Interface edits in an antibody Fv against a Streptomyces DUF6968 family protein

The starting design is an antibody Fv that sits mainly along a helical stretch of its target, a DUF6968 family protein from Streptomyces. Every structure and binding outcome here comes from prediction, and nothing has been measured.

Target sequence: MTMIHELGVVVAERELEARGINGERRPVVVKLGKPHPDPLGDGKDWCCPHQILGLGDESVMATFGVDSLQAFLLGVRHLKMELTERAATGAVALTWLGKPHLGRLNIYPEPE

Starting design: VH: EVTLKESGPALVKPTQTLTLTCTFSGFLFLHKNLAIGWIRQPPGKALEWLANIGGNDEKYYNPSLKNRLTISKDTSKNQVVLTMTNMDPVDTATYYCARLFGLTLDVWGQGTMVTVSS VL: DIQMTQSPSSLSASVGDRVTITCLASEDIDEKVAWYQQKPGKAPKLLIYAAVFHSSGVPSRFSGSGSGTDYTLTISSLQPEDFATYYCQQAYSTTVTFGGGTKVEIK

Modelled complex:
């Protein structure tokens, strides 16, 4: 049985712009939902739903942690990794506030 | 949608050079974090990585096989080509091409079986 | 080269069982591990990347965990379609290496 995650209450979001090779522009929105206890209880206690709209697969994703903070921080990291991959695949440049970067999606030091 | 498909001979004689082509679609092969690589799998055995070529044309080879391998790309044809010299019956395997992002193989071709026999 | 030691090499399990597969790296790989599922006659399919993140369309019963040198793939409730061979792979070094595989069979 495949569980479909619901985004729920949105607690953070960011609008980015994707610019294609031909100069076309479209909005890309990332959303983080409120972490909640994992309804299926598979050894992880918390789930953080999150979603990317306007670039690639728009289904709701989830990250899991032993508490709400861990699940949330993994959600932010997951969004960064997915945005980077999807931008490369789609050959688009992502900008935030007109700048060629994703903003501050890594809220703790990255190993690299 | 990202796709990859292998093509090449099904049968190669010992000592001959194998040439395999990976034809890809669904992305522009330019980004430094994108690569296309080759992996083989002898019947009933584990996966073995052979070589990668990046969107920035950086190339990496399995050290145990590097003297036999050459990888190149033709971006005008959306193709990556692997050559492997001095084929031997132990090289009989299914050969896969796959796309790498950040060294993770996120999309695989269907594979092509290559038999090395007299 | 970074060696990936995968265990067990095979296991038998029933539908509904919890299955755990372990992969040990010869050095710290900073959670840069991927897990693949391969069904007979088919190409491998990415399940998990960066130790914990699901690839698109991967069921929630699959989970990855671990840090440093020790990594685990868990199937919380085995389904008939999960009988396959599973491989870990380090995504840390440009010299790509895989574990030896774990064949999961129906009991």
């Amino acid at each position: 049985m495949t569980m479909i995650h619901e985004l729920g209450v949105v607690v953070a979001e960011r609008e980015l712009e994707a610019r294609g090779i031909n100069g076309e522009r479209r909005p890309v929105v990332v959303k983080l939902g409120k972490p909640h206890p994992d309804p299926l209880g598979d050894g992880k206690d918390w789930c953080c739903p999150h979603q990317i709209l306007g670039l690639g697969d728009e289904s709701v994703m989830a990250t899991f942690g032993v508490d709400s903070l861990q699940a949330f921080l993994l959600g932010v990291r997951h969004l960064k990794m997915e945005l980077t991959e999807r931008a490369a695949t789609g050959a688009v440049a992502l900008t935030w506030l007109g700048k060629p970067h994703l903003g501050r999606l890594n809220i703790y030091p990255e190993p690299e | 949608e990202v796709t990859l498909k292998e093509s090449g001979p099904a049968l190669v004689k010992p000592t001959q050079t194998l040439t395999l082509t990976c034809t890809f679609s669904g992305f522009l092969f330019l980004h430094k974090n994108l690569a296309i690589g080759w992996i083989r799998q002898p019947p009933g055995k584990a996966l073995e990585w052979l070589a990668n070529i990046g969107g920035n044309d950086e190339k990496y080879y399995n050290p145990s096989l590097k003297n036999r391998l050459t990888i190149s790309k033709d971006t005008s044809k959306n193709q990556v080509v692997l050559t492997m010299t001095n084929m031997d019956p132990v090289d009989t395997a299914t050969y896969y091409c796959a796309r790498l992002f950040g060294l993770t193989l996120d999309v695989w071709g269907q594979g092509t079986m290559v038999t090395v026999s007299s | 080269d970074i060696q990936m030691t995968q265990s067990p090499s095979s296991l038998s399990a029933s539908v509904g069982d919890r299955v755990t597969i372990t992969c040990l790296a010869s050095e710290d790989i900073d959670e840069k591990v991927a897990w693949y599922q391969q069904k007979p006659g088919k190409a491998p399919k990415l399940l998990i990347y960066a130790a914990v993140f699901h690839s698109s369309g991967v069921p929630s019963r699959f989970s990855g965990s671990g840090s440093g040198t020790d990594y685990t793939l868990t199937i919380s409730s085995l389904q008939p379609e999960d009988f396959a061979t599973y491989y870990c792979q380090q995504a840390y070094s440009t010299t790509v290496t895989f574990g030896g595989g774990t064949k999961v069979e129906i009991k």

Residues are numbered sequentially along each chain, not by an antibody scheme. Light-chain Phe53, Ala50 and Tyr49 gather around target Met81, while light-chain Glu31 pairs with target Arg77. Further along the helix, heavy-chain Arg99, Phe101 and Asp106 lie near target Glu85, and CDR-H1 reaches target Ala88, Thr89 and nearby loops. Each round edits the best design so far, called the working design, and is compared with it.

Round 1 combines heavy-chain p.Leu34Trp / light-chain p.Phe53Val. Leu34, in CDR-H1, rests against target Ala88, and Phe53, in CDR-L2, spreads over target Thr63, Leu74, Arg77, His78 and Met81. With these edits, the binder is predicted to hold the target far less firmly, and both are dropped. No reliable pose emerges. Valine may be too small for the patch, or tryptophan too bulky beside the helix, but the two effects cannot be separated.

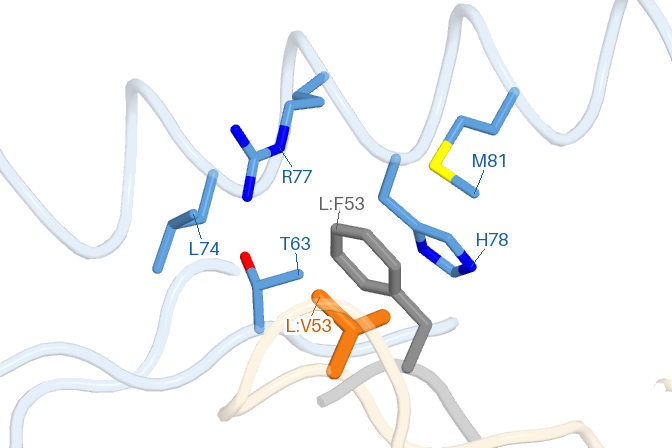
Light-chain p.Phe53Val beside target Thr63, Leu74, Arg77, His78 and Met81, with the old side chain gray, the new one orange and target residues blue. Only one of the repeated predictions is pictured each time, with dashes for its possible hydrogen bonds; the text goes by what most predictions agree on, which may be fewer bonds.

Round 2 makes heavy-chain p.Phe27Leu / light-chain p.Tyr49His. Phe27, in CDR-H1, touches target Thr89, while the framework residue Tyr49 lies against target Met81 and hydrogen bonds to His78 and Glu82. Against the working design, the variant loses on predicted affinity and is set aside. Its placement on the target is uncertain. Both replacements are smaller, and histidine may not reach the tyrosine's partners, though either edit could be responsible.

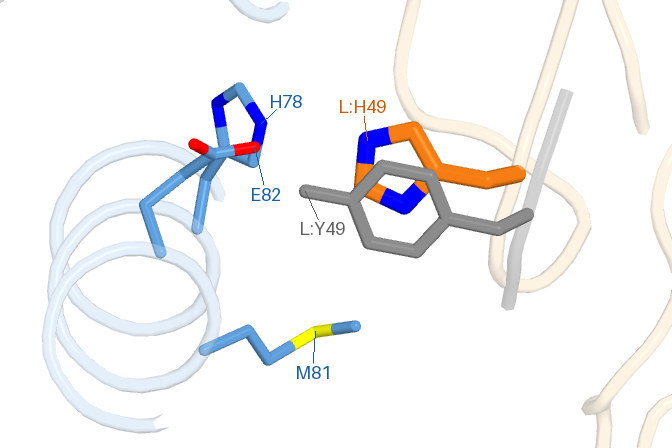
Light-chain p.Tyr49His with target His78, Met81 and Glu82.

Round 3 tries light-chain p.Phe53Leu, replacing the ring that spans target Thr63 and the helix from Leu74 to Met81. Carrying this edit, the binder is expected to attach about as firmly, so phenylalanine stays. Leucine touches only target Arg77 and His78. Light-chain Tyr49 loses its hydrogen bonds, and light-chain Ala50 trades contact with target Met81 for a backbone hydrogen bond to Arg77. A fairly large hydrophobic side chain seems sufficient, perhaps helped by that new bond.

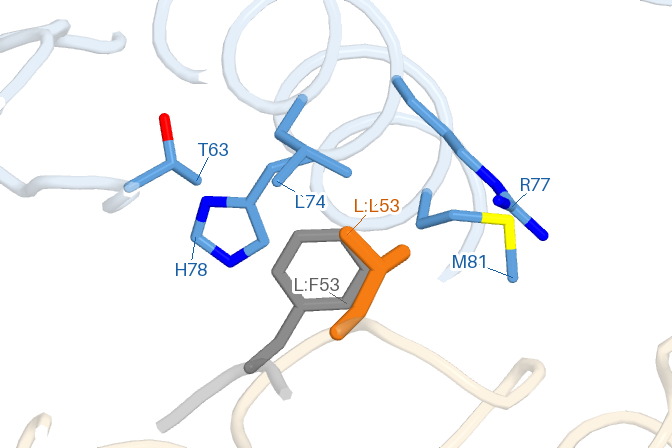
Light-chain p.Phe53Leu with target Thr63, Leu74, Arg77, His78 and Met81.

Round 4 brings heavy-chain p.His31Leu to CDR-H1, where the histidine leans on target Ala88. The computed consequence is that binding holds about level, and the edit is not kept. Leucine finds no lasting contact, and the pose shifts. Heavy-chain Phe29 now meets target Arg26 and Val92, and heavy-chain Asn33 hydrogen bonds to the backbone of target Ala88, while heavy-chain Phe27, Leu28 and Leu34 give up contacts. The gains and losses plausibly cancel.

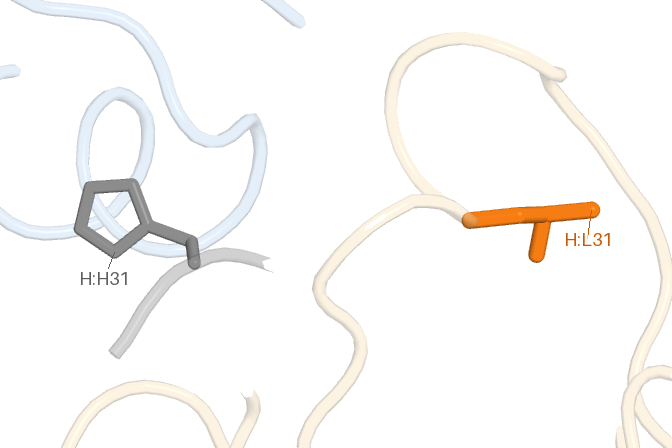
Heavy-chain p.His31Leu, with the old binder laid onto the new pose and no target residue close enough to draw.

Round 5 makes heavy-chain p.Leu105Ile at a CDR-H3 position with no consistent target contact. The binder bearing it outperforms the working design in predicted binding and takes its place. Isoleucine also stays off the target. Elsewhere, heavy-chain Leu34 moves from target Ala88 to Thr89, heavy-chain Phe27 and Arg99 let go of Thr89, and the backbone of light-chain Gly64 hydrogen bonds to target Lys44. Branching nearer the backbone may adjust the loop, but the contacts do not clearly explain the gain.

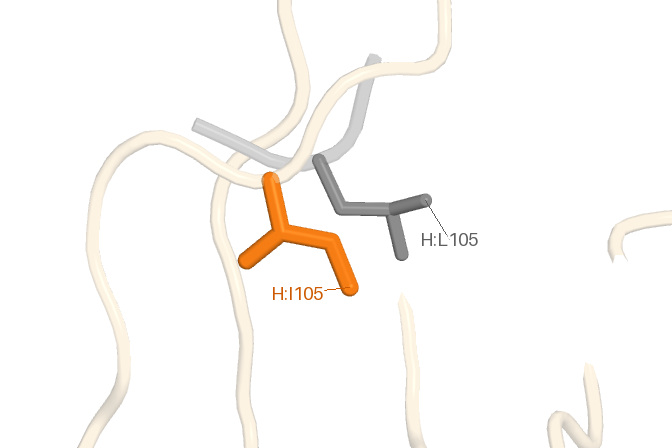
Heavy-chain p.Leu105Ile, with no target residue near enough to show.

Round 6 pairs heavy-chain p.Leu28Val / p.Leu100Ser. Leu28, in CDR-H1, touches Ala91 in a target loop, and Leu100, in CDR-H3, has no stable partner on the target. With the pair, the modelled binder holds the target more firmly, and both edits carry forward. Val28 keeps the Ala91 contact and adds a backbone-to-backbone hydrogen bond with target Thr89, while Ser100 remains unengaged. The shorter valine may let the backbones approach, although serine could contribute by altering CDR-H3.

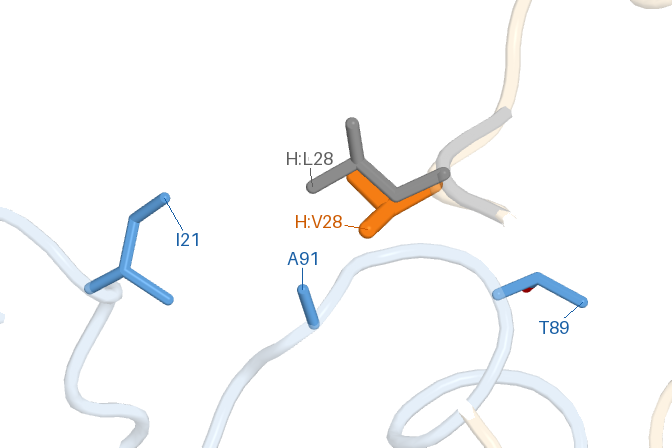
Heavy-chain p.Leu28Val with target Ile21, Thr89 and Ala91.

Round 7 tests light-chain p.Val52Tyr in CDR-L2, where valine only grazes target Lys44 and Leu74. Against the working design, this variant roughly ties on predicted affinity, and valine remains. Tyrosine settles against Leu74, but light-chain Arg18 and Ser63 lose their contacts with the target loop at Gly41 and Asp42. The added packing may simply offset that loss.

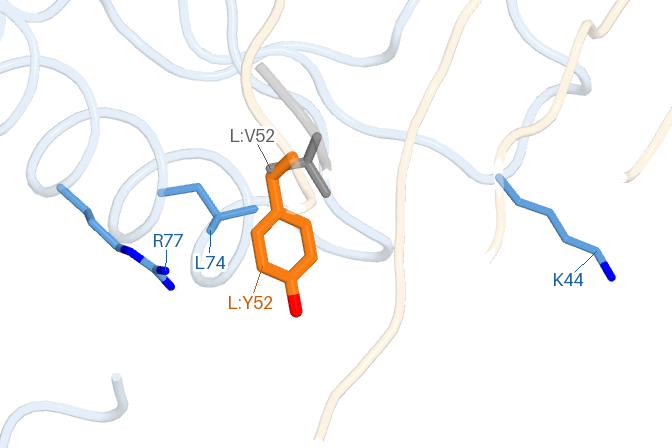
Light-chain p.Val52Tyr with target Lys44, Leu74 and Arg77.

Round 8 applies light-chain p.Phe53Thr to the ring covering target Thr63, Leu74, Arg77, His78 and Met81. Carrying threonine, the binder is expected to attach far less firmly, and the edit is discarded. No dependable pose is found. This patch offers considerable nonpolar surface, including the stem of the arginine, which a short polar residue probably cannot cover. A need for hydrophobic bulk also fits the tolerated leucine and the poor result of the pair containing valine.

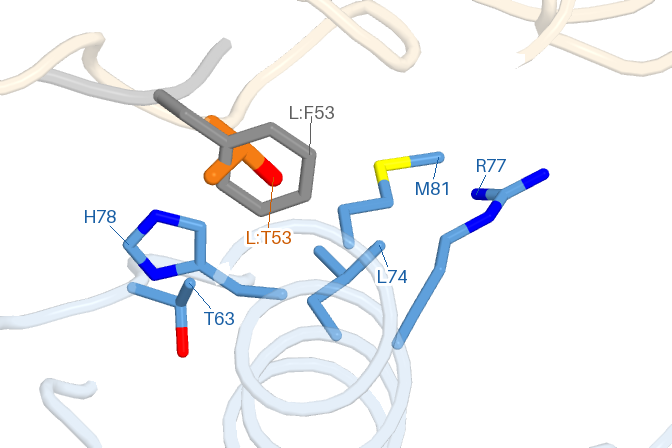
Light-chain p.Phe53Thr with target Thr63, Leu74, Arg77, His78 and Met81.

Round 9 makes heavy-chain p.Leu34Val, shortening a side chain that now rests on target Thr89. The predicted effect is that binding stays much the same, so leucine is retained. Valine touches the neighbouring target Ala88 instead. Either modest aliphatic residue appears adequate at this end of the helix.

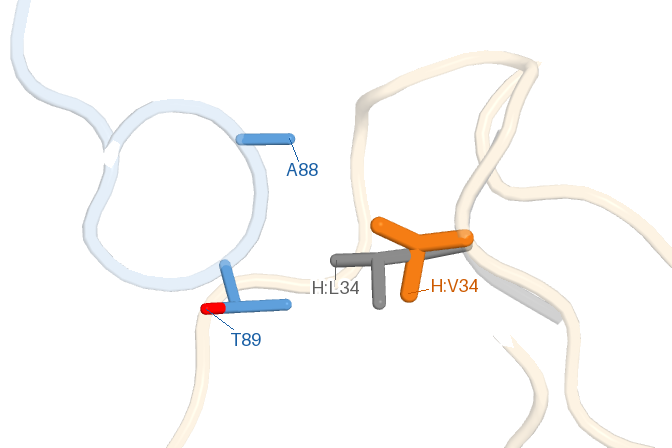
Heavy-chain p.Leu34Val with target Ala88 and Thr89.

Round 10 combines heavy-chain p.His31Asn / light-chain p.Glu31Gln. The histidine touches target Ala88, and the glutamate, in CDR-L1, forms a salt bridge with target Arg77. The binder bearing both is predicted to perform like the working design, and neither is adopted. Asparagine keeps the Ala88 contact, and glutamine hydrogen bonds to Arg77. Heavy-chain Phe27 and Arg99 regain target Thr89, while light-chain Arg18 leaves target Gly41 and Asp42. Each amide seems able to do much of its predecessor's job.

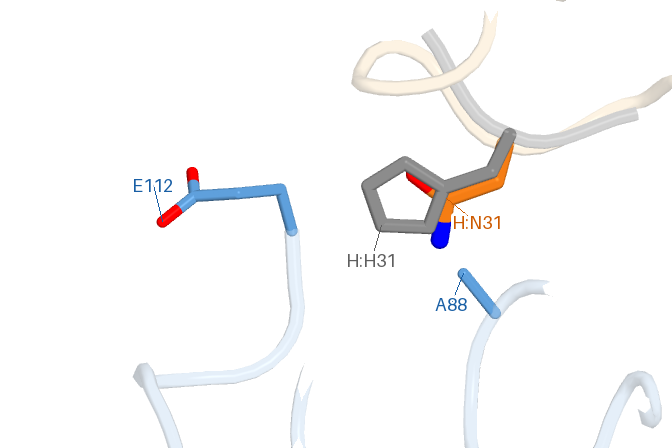
Heavy-chain p.His31Asn with target Ala88 and Glu112.

Round 11 introduces heavy-chain p.Asp106Arg in CDR-H3, where the aspartate sits close to the likewise negative target Glu85. With this edit, the binder is predicted to hold the target more firmly, and it becomes the working design. Arginine forms salt bridges with target Glu82 and Glu85 and lies along the latter. Heavy-chain Arg99 also recovers its hydrogen bond to target Thr89, though heavy-chain Leu34 and light-chain Arg18 lose contacts. The likely reason for the gain is that repulsion turns into attraction, with a long side chain reaching glutamates about a helical turn apart.

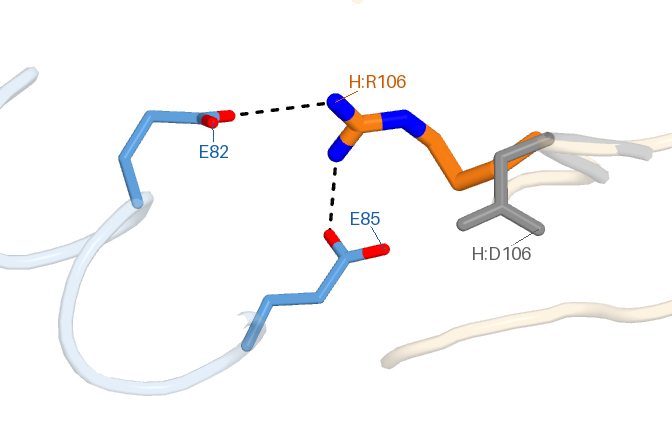
Heavy-chain p.Asp106Arg with target Glu82 and Glu85.

Round 12 tries heavy-chain p.His31Ile at the histidine resting on target Ala88. Against the working design, the variant loses heavily on computed affinity and is dropped. There is no trustworthy pose from which to read contacts. Leucine and asparagine are tolerated here, so isoleucine's branch next to the backbone may strain CDR-H1. Those edits belong to earlier working designs, however, which makes the comparison tentative.

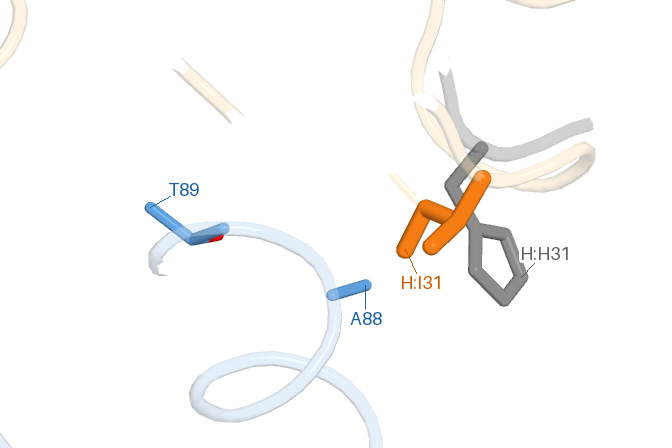
Heavy-chain p.His31Ile, laid onto the earlier design's pose, with target Ala88 and Thr89.

Round 13 makes heavy-chain p.Arg106Leu / light-chain p.Tyr49Phe. Arg106 pairs with target Glu82 and Glu85, and Tyr49 hydrogen bonds to target His78 and Glu82 while touching Met81. Carrying both edits, the binder is expected to attach less firmly, and the working design stands. Leucine still touches Glu85 and phenylalanine still touches Met81, but their salt bridges and hydrogen bonds are gone. Packing alone apparently cannot replace these polar links, although each edit's share is unknown.

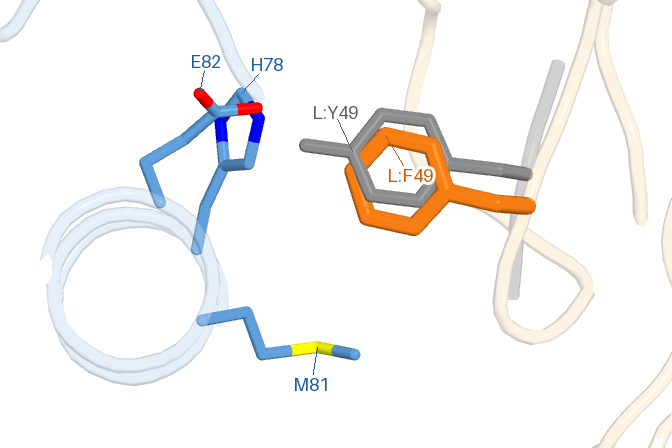
Light-chain p.Tyr49Phe with target His78, Met81 and Glu82.

Round 14 tests light-chain p.Val96Leu at a CDR-L3 position without regular target contact. The modelled result is that binding holds about steady, and valine stays. Leucine does not engage the target either. Heavy-chain Leu34 picks up target Ala88, and light-chain Arg18 hydrogen bonds to the backbone of target Gly41, but these peripheral contacts seem to matter little.

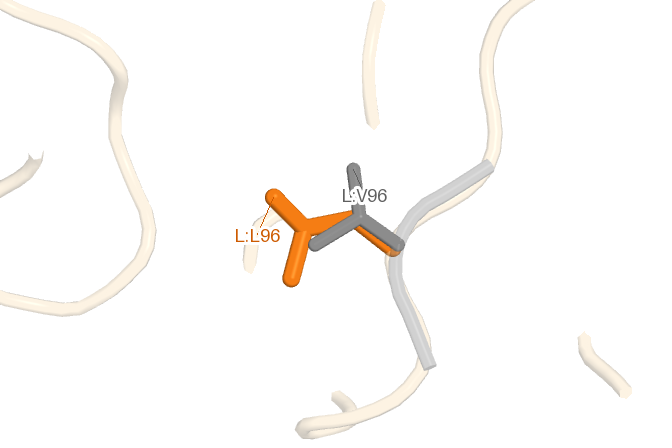
Light-chain p.Val96Leu, with no target residue close enough to draw.

Round 15 applies light-chain p.Tyr49Gly to the side chain that meets target His78, Met81 and Glu82. The binder bearing glycine falls far behind the working design in predicted binding and is not kept. Glycine makes no lasting contact, and the pose shifts, bringing light-chain Asp30 into a salt bridge with target Arg77 but also placing light-chain Lys32 near that positive charge. Light-chain Ala50 and Phe53 lose target Met81 and Leu74, respectively, and heavy-chain Phe101 loses target Ala88. The tyrosine probably helps seat its neighbours as well as making its own contacts.

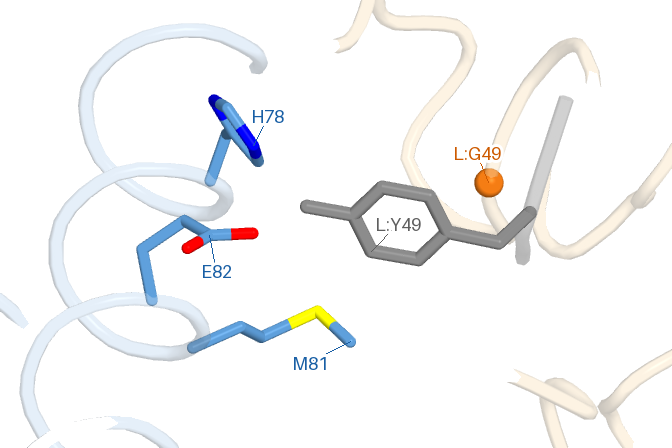
Light-chain p.Tyr49Gly with target His78, Met81 and Glu82.

Round 16 makes light-chain p.His54Tyr in CDR-L2, where histidine lies against Phe64 on a target strand. With tyrosine, the binder is predicted to hold the target less firmly, so histidine remains. The new ring still touches Phe64, but light-chain Ser60 no longer does, and heavy-chain Leu34 gains target Ala88. The larger ring may crowd Ser60 away, though so small a change is only a partial explanation.

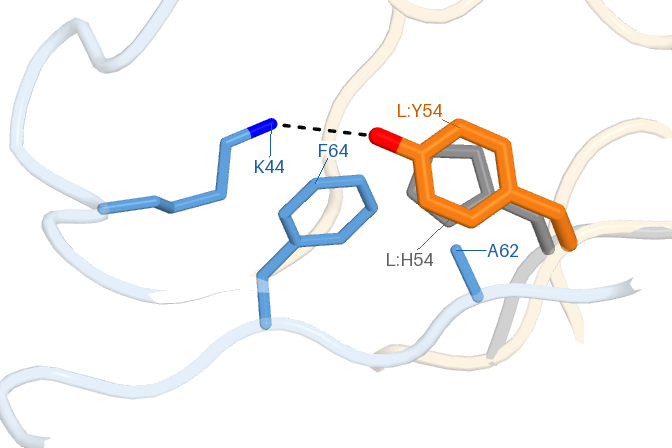
Light-chain p.His54Tyr with target Lys44, Ala62 and Phe64.

Round 17 tries heavy-chain p.Phe101Gln in CDR-H3, where the ring lies across target Thr84, Glu85 and Ala88. Against the working design, the variant loses by a wide margin on predicted affinity and is discarded. Glutamine keeps only the Glu85 contact, while heavy-chain Leu34 picks up Ala88. A broad nonpolar ring probably fits over the small threonine and alanine side chains in a way that a flexible amide cannot.

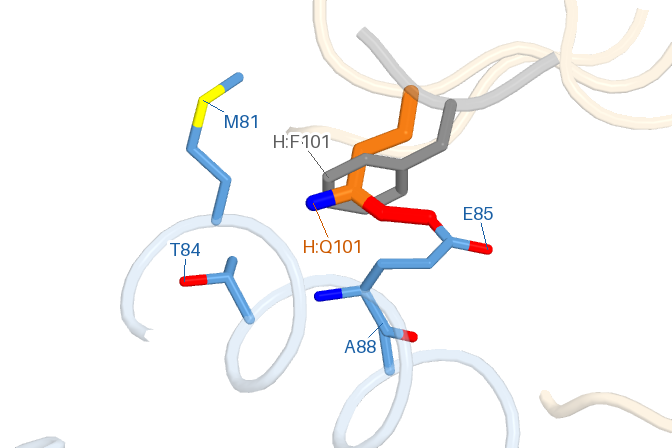
Heavy-chain p.Phe101Gln with target Met81, Thr84, Glu85 and Ala88.

The best design overall is the one from round 11, carrying heavy-chain p.Leu28Val / p.Leu100Ser / p.Leu105Ile / p.Asp106Arg and an unchanged light chain. Its predicted binding is far better than that of the starting design, and its interface is modelled with moderate confidence.

Final design: VH: EVTLKESGPALVKPTQTLTLTCTFSGFVFLHKNLAIGWIRQPPGKALEWLANIGGNDEKYYNPSLKNRLTISKDTSKNQVVLTMTNMDPVDTATYYCARSFGLTIRVWGQGTMVTVSS VL: DIQMTQSPSSLSASVGDRVTITCLASEDIDEKVAWYQQKPGKAPKLLIYAAVFHSSGVPSRFSGSGSGTDYTLTISSLQPEDFATYYCQQAYSTTVTFGGGTKVEIK

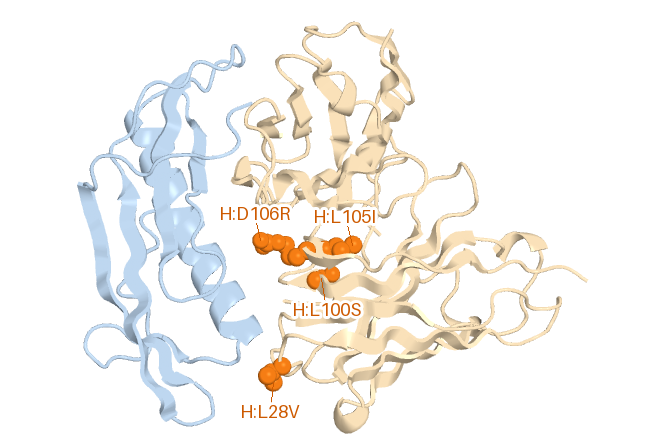
The whole final complex, with the target pale blue, the binder pale orange and the side chains that differ from the start as orange spheres.

The predictions favor a binder that covers the target helix with broad side chains and complements its acidic residues. Light-chain position 53 needs hydrophobic bulk, phenylalanine or leucine, over target Arg77 and His78. Light-chain position 49 does best with tyrosine against target His78, Met81 and Glu82, and heavy-chain position 101 with phenylalanine over target Thr84, Glu85 and Ala88. Arginine is favored at heavy-chain position 106, facing target Glu82 and Glu85 alongside heavy-chain Arg99. Heavy-chain Ile105 and the Val28 and Ser100 pair are also favored, possibly through loop shape.

The same predictions argue against negative charge at heavy-chain position 106, small residues at light-chain positions 49 and 53, glutamine at heavy-chain position 101, isoleucine at heavy-chain position 31 and tyrosine at light-chain position 54. They leave more freedom at the margins, where heavy-chain Val34 and light-chain Tyr52 and Leu96 each make little difference.